# Designing a nanobody against a DUF1330 domain-containing protein

Our target is a DUF1330 domain-containing protein from Roseobacteraceae.

Target sequence: MSVYVIACLTPDPEQMDAYQTYMATALPLLEKVGGKLSQHFPVGDVVVGEKPTEAIMVVEYPDIAAVHALFDSDEYQQLIPVRDRAFSTYSVSIVS

Starting nanobody, numbered sequentially along the chain: QVQLQESGGGLVQAGGSLRLSCTASGRTSRIFEVGWFRQAPGKEREFVATVLWLVSFTDYADSVKGRFTISRDNAKNTVYLQMNSLKPEDTAVYYCAASLGPASRREELYDYWGQGTQVTVSS

This is the structural model for those sequences.
């Protein structure tokens, strides 16, 4: 059963080299496990509370096992320092 | 500062094709997203397509999906809009726009704009 995952992220515009490296490496890994980027939403004006993030990306995976196969992989784990440079905030959550 | 220059507009018959180009100069390393918008006479400017600058994610307005393809060549700092199966309702000034963060279809989030290129589709 497919699942949806939300990535909440705030890119650092001074670190676009890190962003490029992260995305160029992570997106092929995501595709290998059957993930598919479905939507991206810039967060606009705040209606209530604090702005939670600058952007929300929605990814569809074939199942929960595929999500963990990506994020627990050695290849992904090696990207974490680059990810931490590329984004001032970054979180990934299963939402379905 | 980012400067954008469109080219490739012109007159074409219905069913024909055009390819628009948008070349970025200046501090292009900070571009996050590039979009195409269009404004027909007497109408508000509308979203056409967008691409993330450094990755291959794209999005399209429903009215152009399947007919238009956005792509990029980062070595040339250029984004393309391939327009196929053109219809008279595609007649508009087409604008390229760039954002330093995620912008998607929200034209108010694009900070840099080209001067536009006219596309005219005759029946």
């Amino acid at each position: 059963m497919s699942v949806y995952v939300i990535a909440c992220l705030t890119p650092d515009p001074e670190q676009m080299d890190a962003y490029q490296t992260y995305m160029a490496t992570a997106l092929p890994l995501l595709e290998k496990v059957g993930g598919k980027l479905s939507q991206h939403f810039p967060v606009g004006d705040v209606v209530v509370g604090e702005k939670p993030t600058e952007a929300i990306m929605v990814v569809e995976y074939p199942d929960i096992a595929a999500v963990h196969a990506l994020f627990d992989s050695d290849e992904y784990q090696q990207l974490i320092p680059v990810r931490d440079r590329a984004f001032s905030t970054y979180s990934v959550s299963i939402v379905s | 500062q980012v400067q954008l220059q469109e080219s490739g507009g012109g007159l074409v018959q219905a069913g024909g094709s055009l390819r628009l180009s948008c070349t970025a100069s200046g501090r292009t390393s900070r571009i996050f997203e590039v979009g195409w918008f269009r404004q027909a006479p007497g109408k508000e400017r509308e979203f056409v397509a967008t691409v993330l600058w450094l990755v291959s994610f794209t999005d399209y307005a429903d009215s152009v999906k399947g007919r238009f393809t956005i792509s990029r060549d980062n070595a040339k700092n250029t984004v393309y809009l391939q327009m196929n199966s053109l219809k008279p309702e595609d007649t508009a000034v087409y604008y390229c726009a760039a954002s330093l963060g995620p912008a998607s279809r929200r034209e108010e989030l694009y900070d840099y704009w080209g001067q536009g290129t006219q596309v005219t589709v005759s029946s």

Every structure and binding change here is a computer prediction, not a laboratory measurement.

## 1. Glu33Ala

We begin in the binder's CDR1, where Glu33 hydrogen-bonds to and rests against the target's His40. The candidate underperforms in silico, so the starting design remains the running best. Alanine leaves no reliable pose, which suggests that the lost hydrogen bond helps position the nanobody.

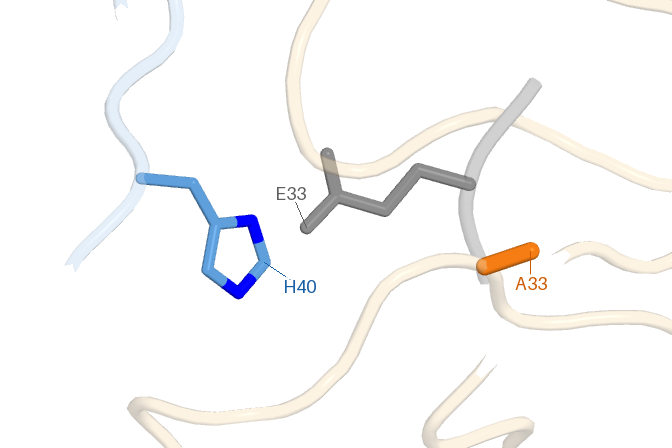
Glu33Ala beside the target's His40, with the old side chain in gray, the new one in orange and target residues in blue. Throughout, dashed lines are the polar contacts of just the one model drawn; some don't hold up in repeat predictions, and the text doesn't count them.

## 2. Ile31Leu

Nearby in CDR1, Ile31 has no lasting contact with the target. Predicted affinity is essentially unchanged, and we keep isoleucine. Leucine makes no steady contact either, so the target probably has little way to tell these isomers apart.

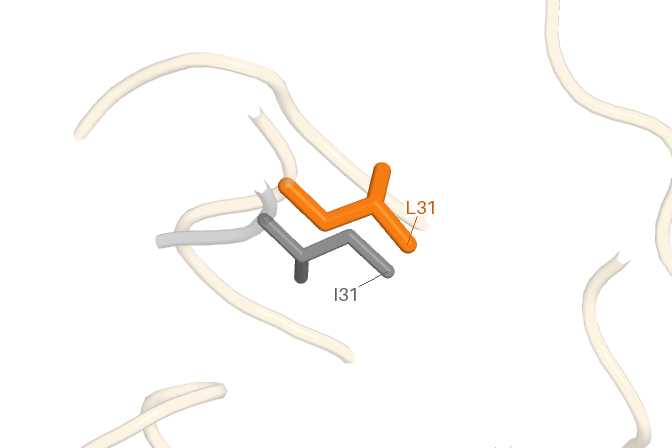
Ile31Leu, with no target residue near enough to draw.

## 3. Arg106Tyr

In CDR3, Arg106 grazes the target's Pro42 and Gly44. With tyrosine, predicted affinity decreases, and the edit is dropped. The binder cannot be placed with confidence; perhaps a rigid ring suits this strand-to-loop junction less well than a flexible chain.

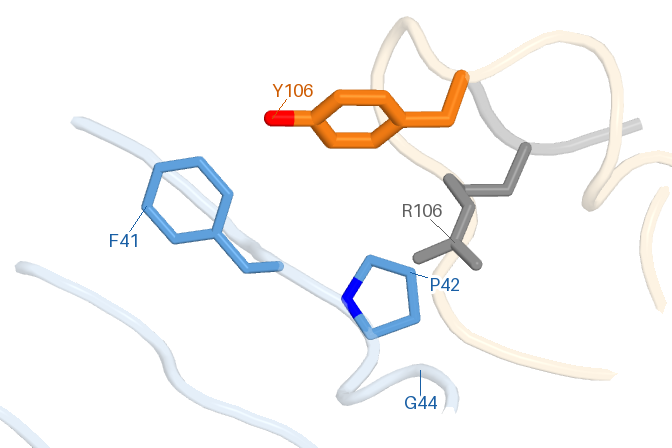
Arg106Tyr near the target's Phe41, Pro42 and Gly44.

## 4. Pro102Phe

Also in CDR3, Pro102 only brushes the target's Pro42 and Ala55. This candidate outperforms in silico and becomes the running best.

Phenylalanine reaches the target's Leu9, Pro11, Tyr19, His40, Ala55 and Met57. Binder Ser104 gains a hydrogen bond to the His40 backbone, while binder Phe57 loses touch with Gln39. A larger hydrophobic side chain probably fills a greasy space between helix and sheet that proline left open.

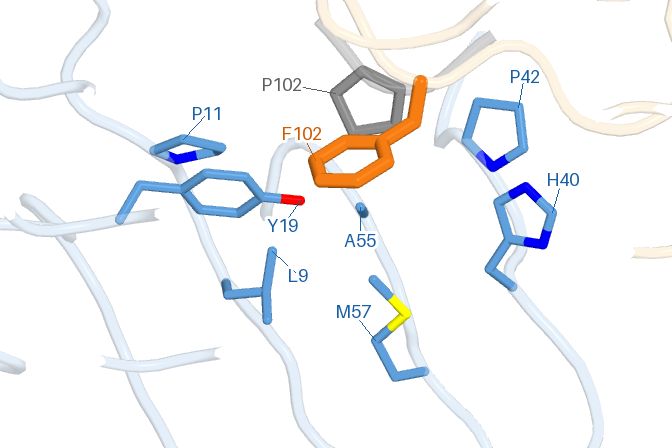
Pro102Phe among the target's Leu9, Pro11, Tyr19, His40, Pro42, Ala55 and Met57.

## 5. Trp53Arg

Trp53, in CDR2, makes no consistent contact with the target. Predicted affinity increases, and we carry arginine forward.

Arginine makes no steady contact either, but the pose shifts. Binder Arg30 trades a salt bridge with the target's Glu14 for a backbone hydrogen bond to Gln20. Binder Phe32 moves from Pro11 and Met16 to Met23, and binder Leu52 meets His40. The benefit seems indirect, and the contacts don't reveal why the pose moves.

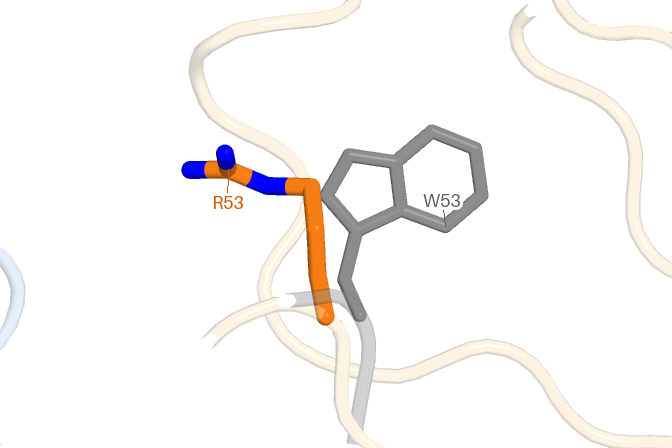
Trp53Arg, with the old binder laid onto the new pose and no target residue close enough to show.

## 6. Phe32Met + Glu33Pro + Ser56Asp

In CDR1, Phe32 lies against the target's Met23 and Glu33 hydrogen-bonds to His40; in CDR2, the Ser56 backbone bonds to the target's Glu31. Predicted affinity decreases sharply, and the running best stands.

No dependable pose emerges. Proline removes the side-chain bond to His40, and aspartate may repel Glu31, but we cannot apportion the blame.

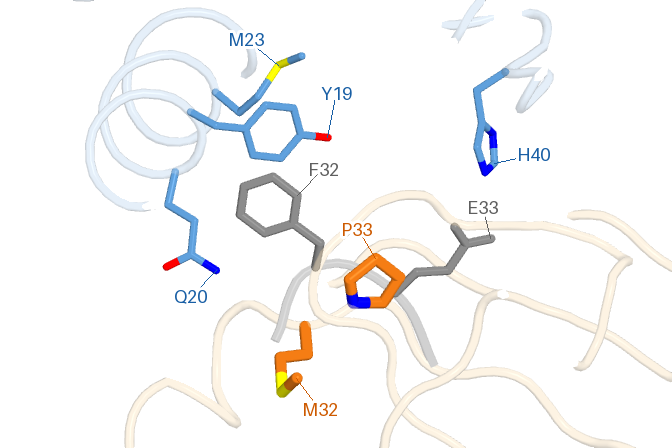
Phe32Met + Glu33Pro, laid onto the earlier design's pose, near the target's Tyr19, Gln20, Met23 and His40.

## 7. Phe57Val + Leu100Asn + Phe102Met

Binder Phe57 covers the target's strand from Leu37 to His40. The Leu100 backbone bonds to the target's Gln20, and Phe102 sits against Met23, His40 and Met57. The candidate underperforms in silico by a wide margin and is discarded.

Its placement is uncertain. Losing both rings may remove too much packing surface, though the asparagine could also contribute.

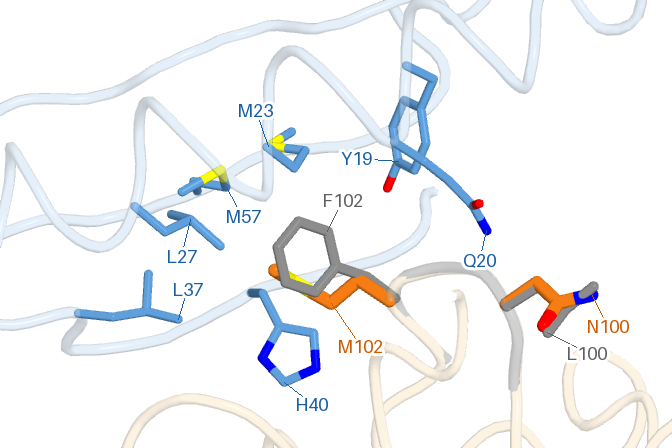
Leu100Asn + Phe102Met, laid onto the earlier design's pose, with the target's Tyr19, Gln20, Met23, Leu27, Leu37, His40 and Met57.

## 8. Phe32Gly + Ser56Tyr + Leu100Asp

All three binder positions face the target's helical region: Phe32 touches Met23, while the backbones of Ser56 and Leu100 bond to Glu31 and Gln20, respectively. We see a large decrease in predicted affinity and keep none of the edits.

There is no trustworthy pose to inspect. Glycine removes packing, tyrosine may crowd the helix, and aspartate brings charge near hydrophobic residues; any of these could matter.

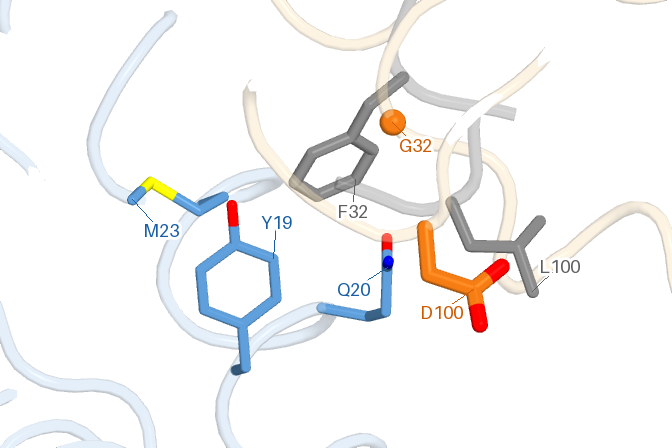
Phe32Gly + Leu100Asp near the target's Tyr19, Gln20 and Met23.

## 9. Gly101Lys

Gly101, in CDR3, makes only glancing contact with the target's Tyr19. The lysine candidate outperforms in silico and takes over as the running best.

Lysine now leans on Tyr19, and the backbone of binder Phe102 gains a hydrogen bond to that residue. No salt bridge appears, so the benefit probably comes from laying lysine's hydrocarbon stem against the ring.

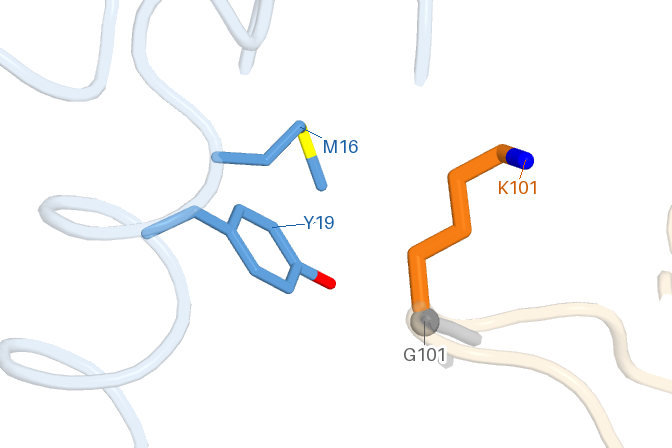
Gly101Lys beside the target's Met16 and Tyr19.

## 10. Leu54Pro + Leu100Tyr + Phe102Ile

In CDR2, Leu54 rests on the target's helical Met23, Ala24 and Leu27. Binder Leu100 bonds through its backbone to Gln20, while Phe102 bonds to Tyr19 and contacts Met23, His40 and Met57. Predicted affinity decreases steeply, so we set the candidate aside.

The pose shifts: Pro54 sits over Tyr19, Gln20 and Met23, Tyr100 has no steady partner, and Ile102 touches His40 and Ala55. Binder Phe32 slides from Met23 and Leu27 to Pro11 and Met16. Together, the edits seem to unsettle the fit along the helix.

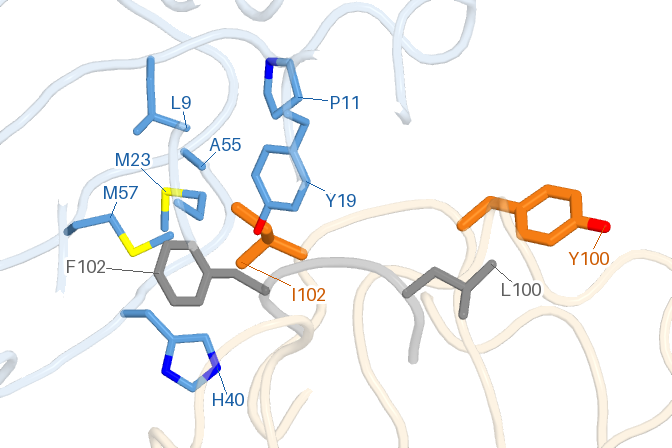
Leu100Tyr + Phe102Ile with the target's Leu9, Pro11, Tyr19, Met23, His40, Ala55 and Met57.

## 11. Glu108Asp

Glu108, in CDR3, has no regular partner on the target. The candidate performs about equally in silico, and glutamate stays. Aspartate has no partner either. Binder Arg106 loses its contacts with the target's Pro42 and Val43, hinting that these contribute little.

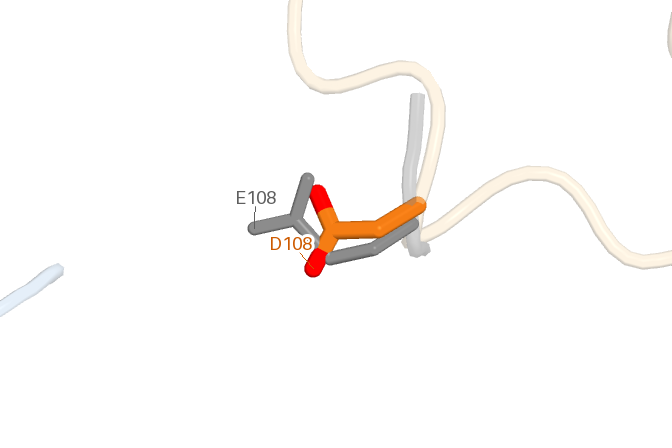
Glu108Asp, with no target residue within drawing range.

## 12. Leu54Ile

We return to binder Leu54, against the target's Met23, Ala24 and Leu27. Predicted affinity holds level, and we retain leucine. Isoleucine contacts Ala24 and Pro28, while binder Ser104 stops packing against His40. This hydrophobic stretch of helix apparently accommodates either shape.

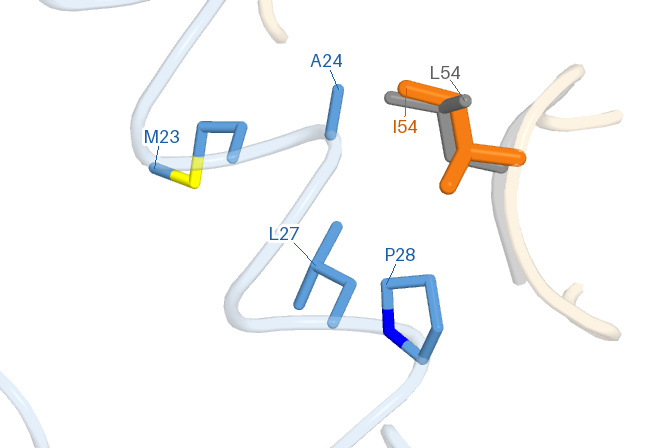
Leu54Ile against the target's Met23, Ala24, Leu27 and Pro28.

## 13. Leu100Val

Binder Leu100 hydrogen-bonds through its backbone to the target's Gln20. In silico the result is roughly a tie, leaving the running best in place. Valine preserves the bond, and leucine's extra length seems unnecessary.

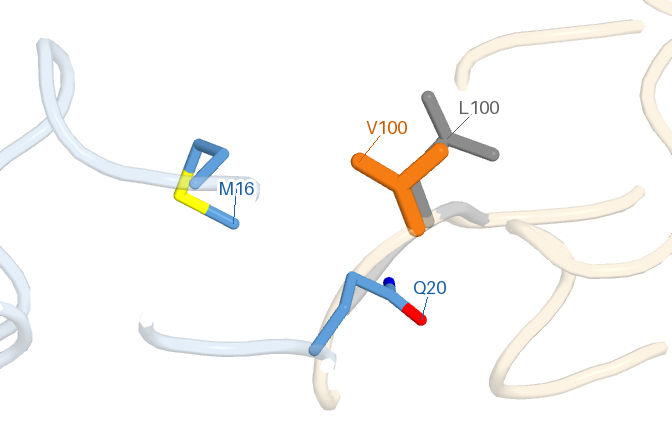
Leu100Val near the target's Met16 and Gln20.

## 14. Phe102Ile

Binder Phe102 contacts the target's Met23, His40 and Met57, with a backbone bond to Tyr19. Predicted affinity is about the same, so phenylalanine remains.

Isoleucine keeps that bond and packs against His40, Ala55 and Met57, although binder Arg30 and Leu100 lose their backbone bonds to Gln20, as does Ser104 to His40. Hydrophobic bulk seems to matter more than aromaticity here, and this edit alone does not explain the drop in candidate 10.

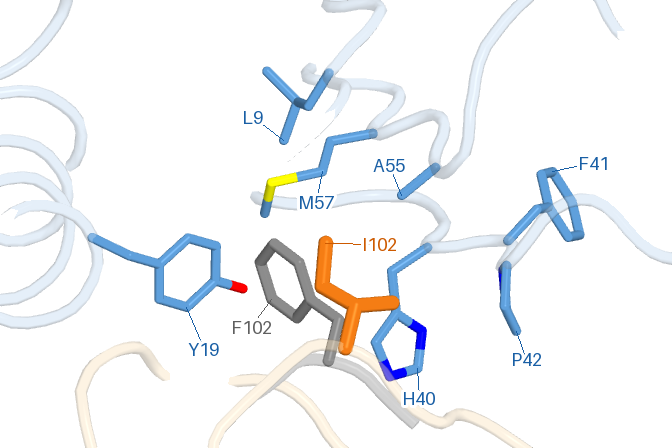
Phe102Ile among the target's Leu9, Tyr19, His40, Phe41, Pro42, Ala55 and Met57.

## 15. Arg106Met

Binder Arg106 now lies against the target's Pro42 and hydrogen-bonds to the backbones of Pro42 and Val43. There is no appreciable change in predicted affinity, and we keep arginine. Methionine retains only the Pro42 packing. Taken with the tyrosine result, this suggests that a flexible chain matters more than charge.

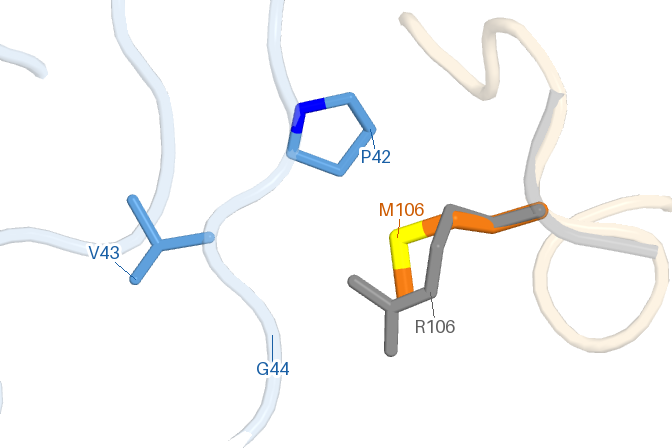
Arg106Met beside the target's Pro42, Val43 and Gly44.

## 16. Glu33Asp + Leu100Phe + Phe102Ile

Binder Glu33 bonds to the target's His40, the Leu100 backbone bonds to Gln20, and Phe102 engages Tyr19, Met23, His40 and Met57. The combination underperforms badly in silico and is not kept.

No clear pose is found. Since Ile102 is tolerated alone, suspicion falls on aspartate's shorter reach, the ring at 100, or the edits acting together.

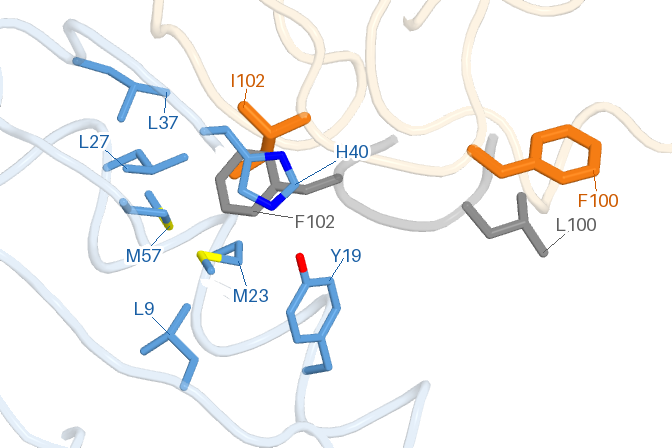
Leu100Phe + Phe102Ile with the target's Leu9, Tyr19, Met23, Leu27, Leu37, His40 and Met57.

## 17. Arg30Ser + Phe32Leu + Leu100Val

In CDR1, Arg30 now forms a salt bridge with the target's Asp17 and a backbone bond to Gln20, while Phe32 touches Tyr19, Met23 and Leu27. The backbone of binder Leu100 also bonds to Gln20. Predicted affinity increases, giving us a new running best.

Ser30 merely skims Gln20, Leu32 rests on Tyr19, and Val100 lightly touches Met16, Tyr19 and Gln20. Binder Phe102 loses its bond to Tyr19, and Ser104 its bond to the His40 backbone. These thinner contacts don't explain the gain. Val100 alone was neutral, so the CDR1 edits or the combination probably matter.

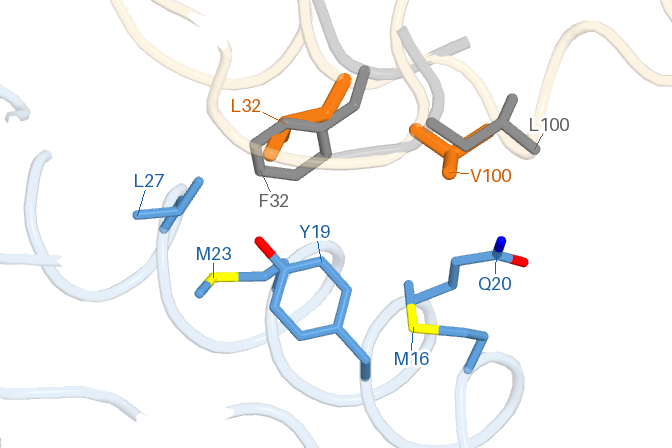
Phe32Leu + Leu100Val beside the target's Met16, Tyr19, Gln20, Met23 and Leu27.

## What this target wants

Candidate 17 is the best overall, carrying Arg30Ser + Phe32Leu + Trp53Arg + Leu100Val + Gly101Lys + Pro102Phe. It far outperforms the starting design in silico, with a confidently modelled interface.

Final sequence: QVQLQESGGGLVQAGGSLRLSCTASGRTSSILEVGWFRQAPGKEREFVATVLRLVSFTDYADSVKGRFTISRDNAKNTVYLQMNSLKPEDTAVYYCAASVKFASRREELYDYWGQGTQVTVSS

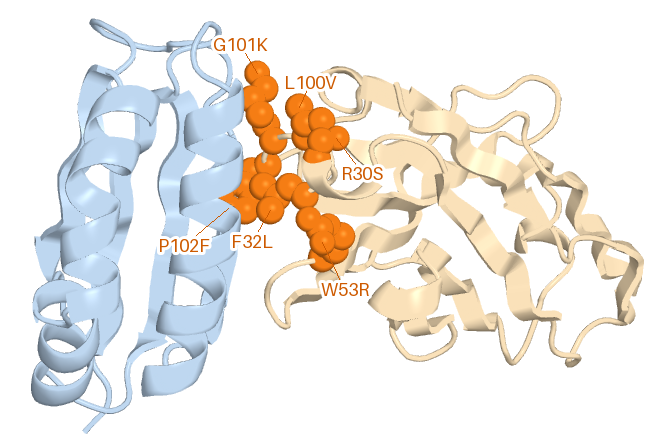
The final complex, with the target in pale blue, the binder in pale orange and side chains that differ from the start as orange spheres.

The predictions favor hydrophobic packing across the target's helix and adjacent sheet. At binder position 102, phenylalanine or isoleucine fills the space by the target's His40 and Met57. Lys101 and Leu32 cover the target's Tyr19, leucine or isoleucine at 54 lies along the helix, and Val55 meets Leu27 and Glu31. Binder Phe57 spans the strand from Leu37 to His40, though its role is never tested alone.

The preferred designs also keep binder Glu33 bonded to the target's His40, with Leu52 and Ser104 alongside, and Ser56 bonded to Glu31. Near the target's Pro42, they keep Leu109 and a flexible arginine or methionine at 106. Away from direct contact, arginine is favored over tryptophan at 53.

The predictions argue against alanine at 33 and tyrosine at 106. With less certainty, because these edits only appear in combinations, they disfavor proline at 33 or 54, aspartate at 33, glycine at 32, a bulky or acidic residue at 56, valine at 57, and polar or aromatic replacements for leucine or valine at 100.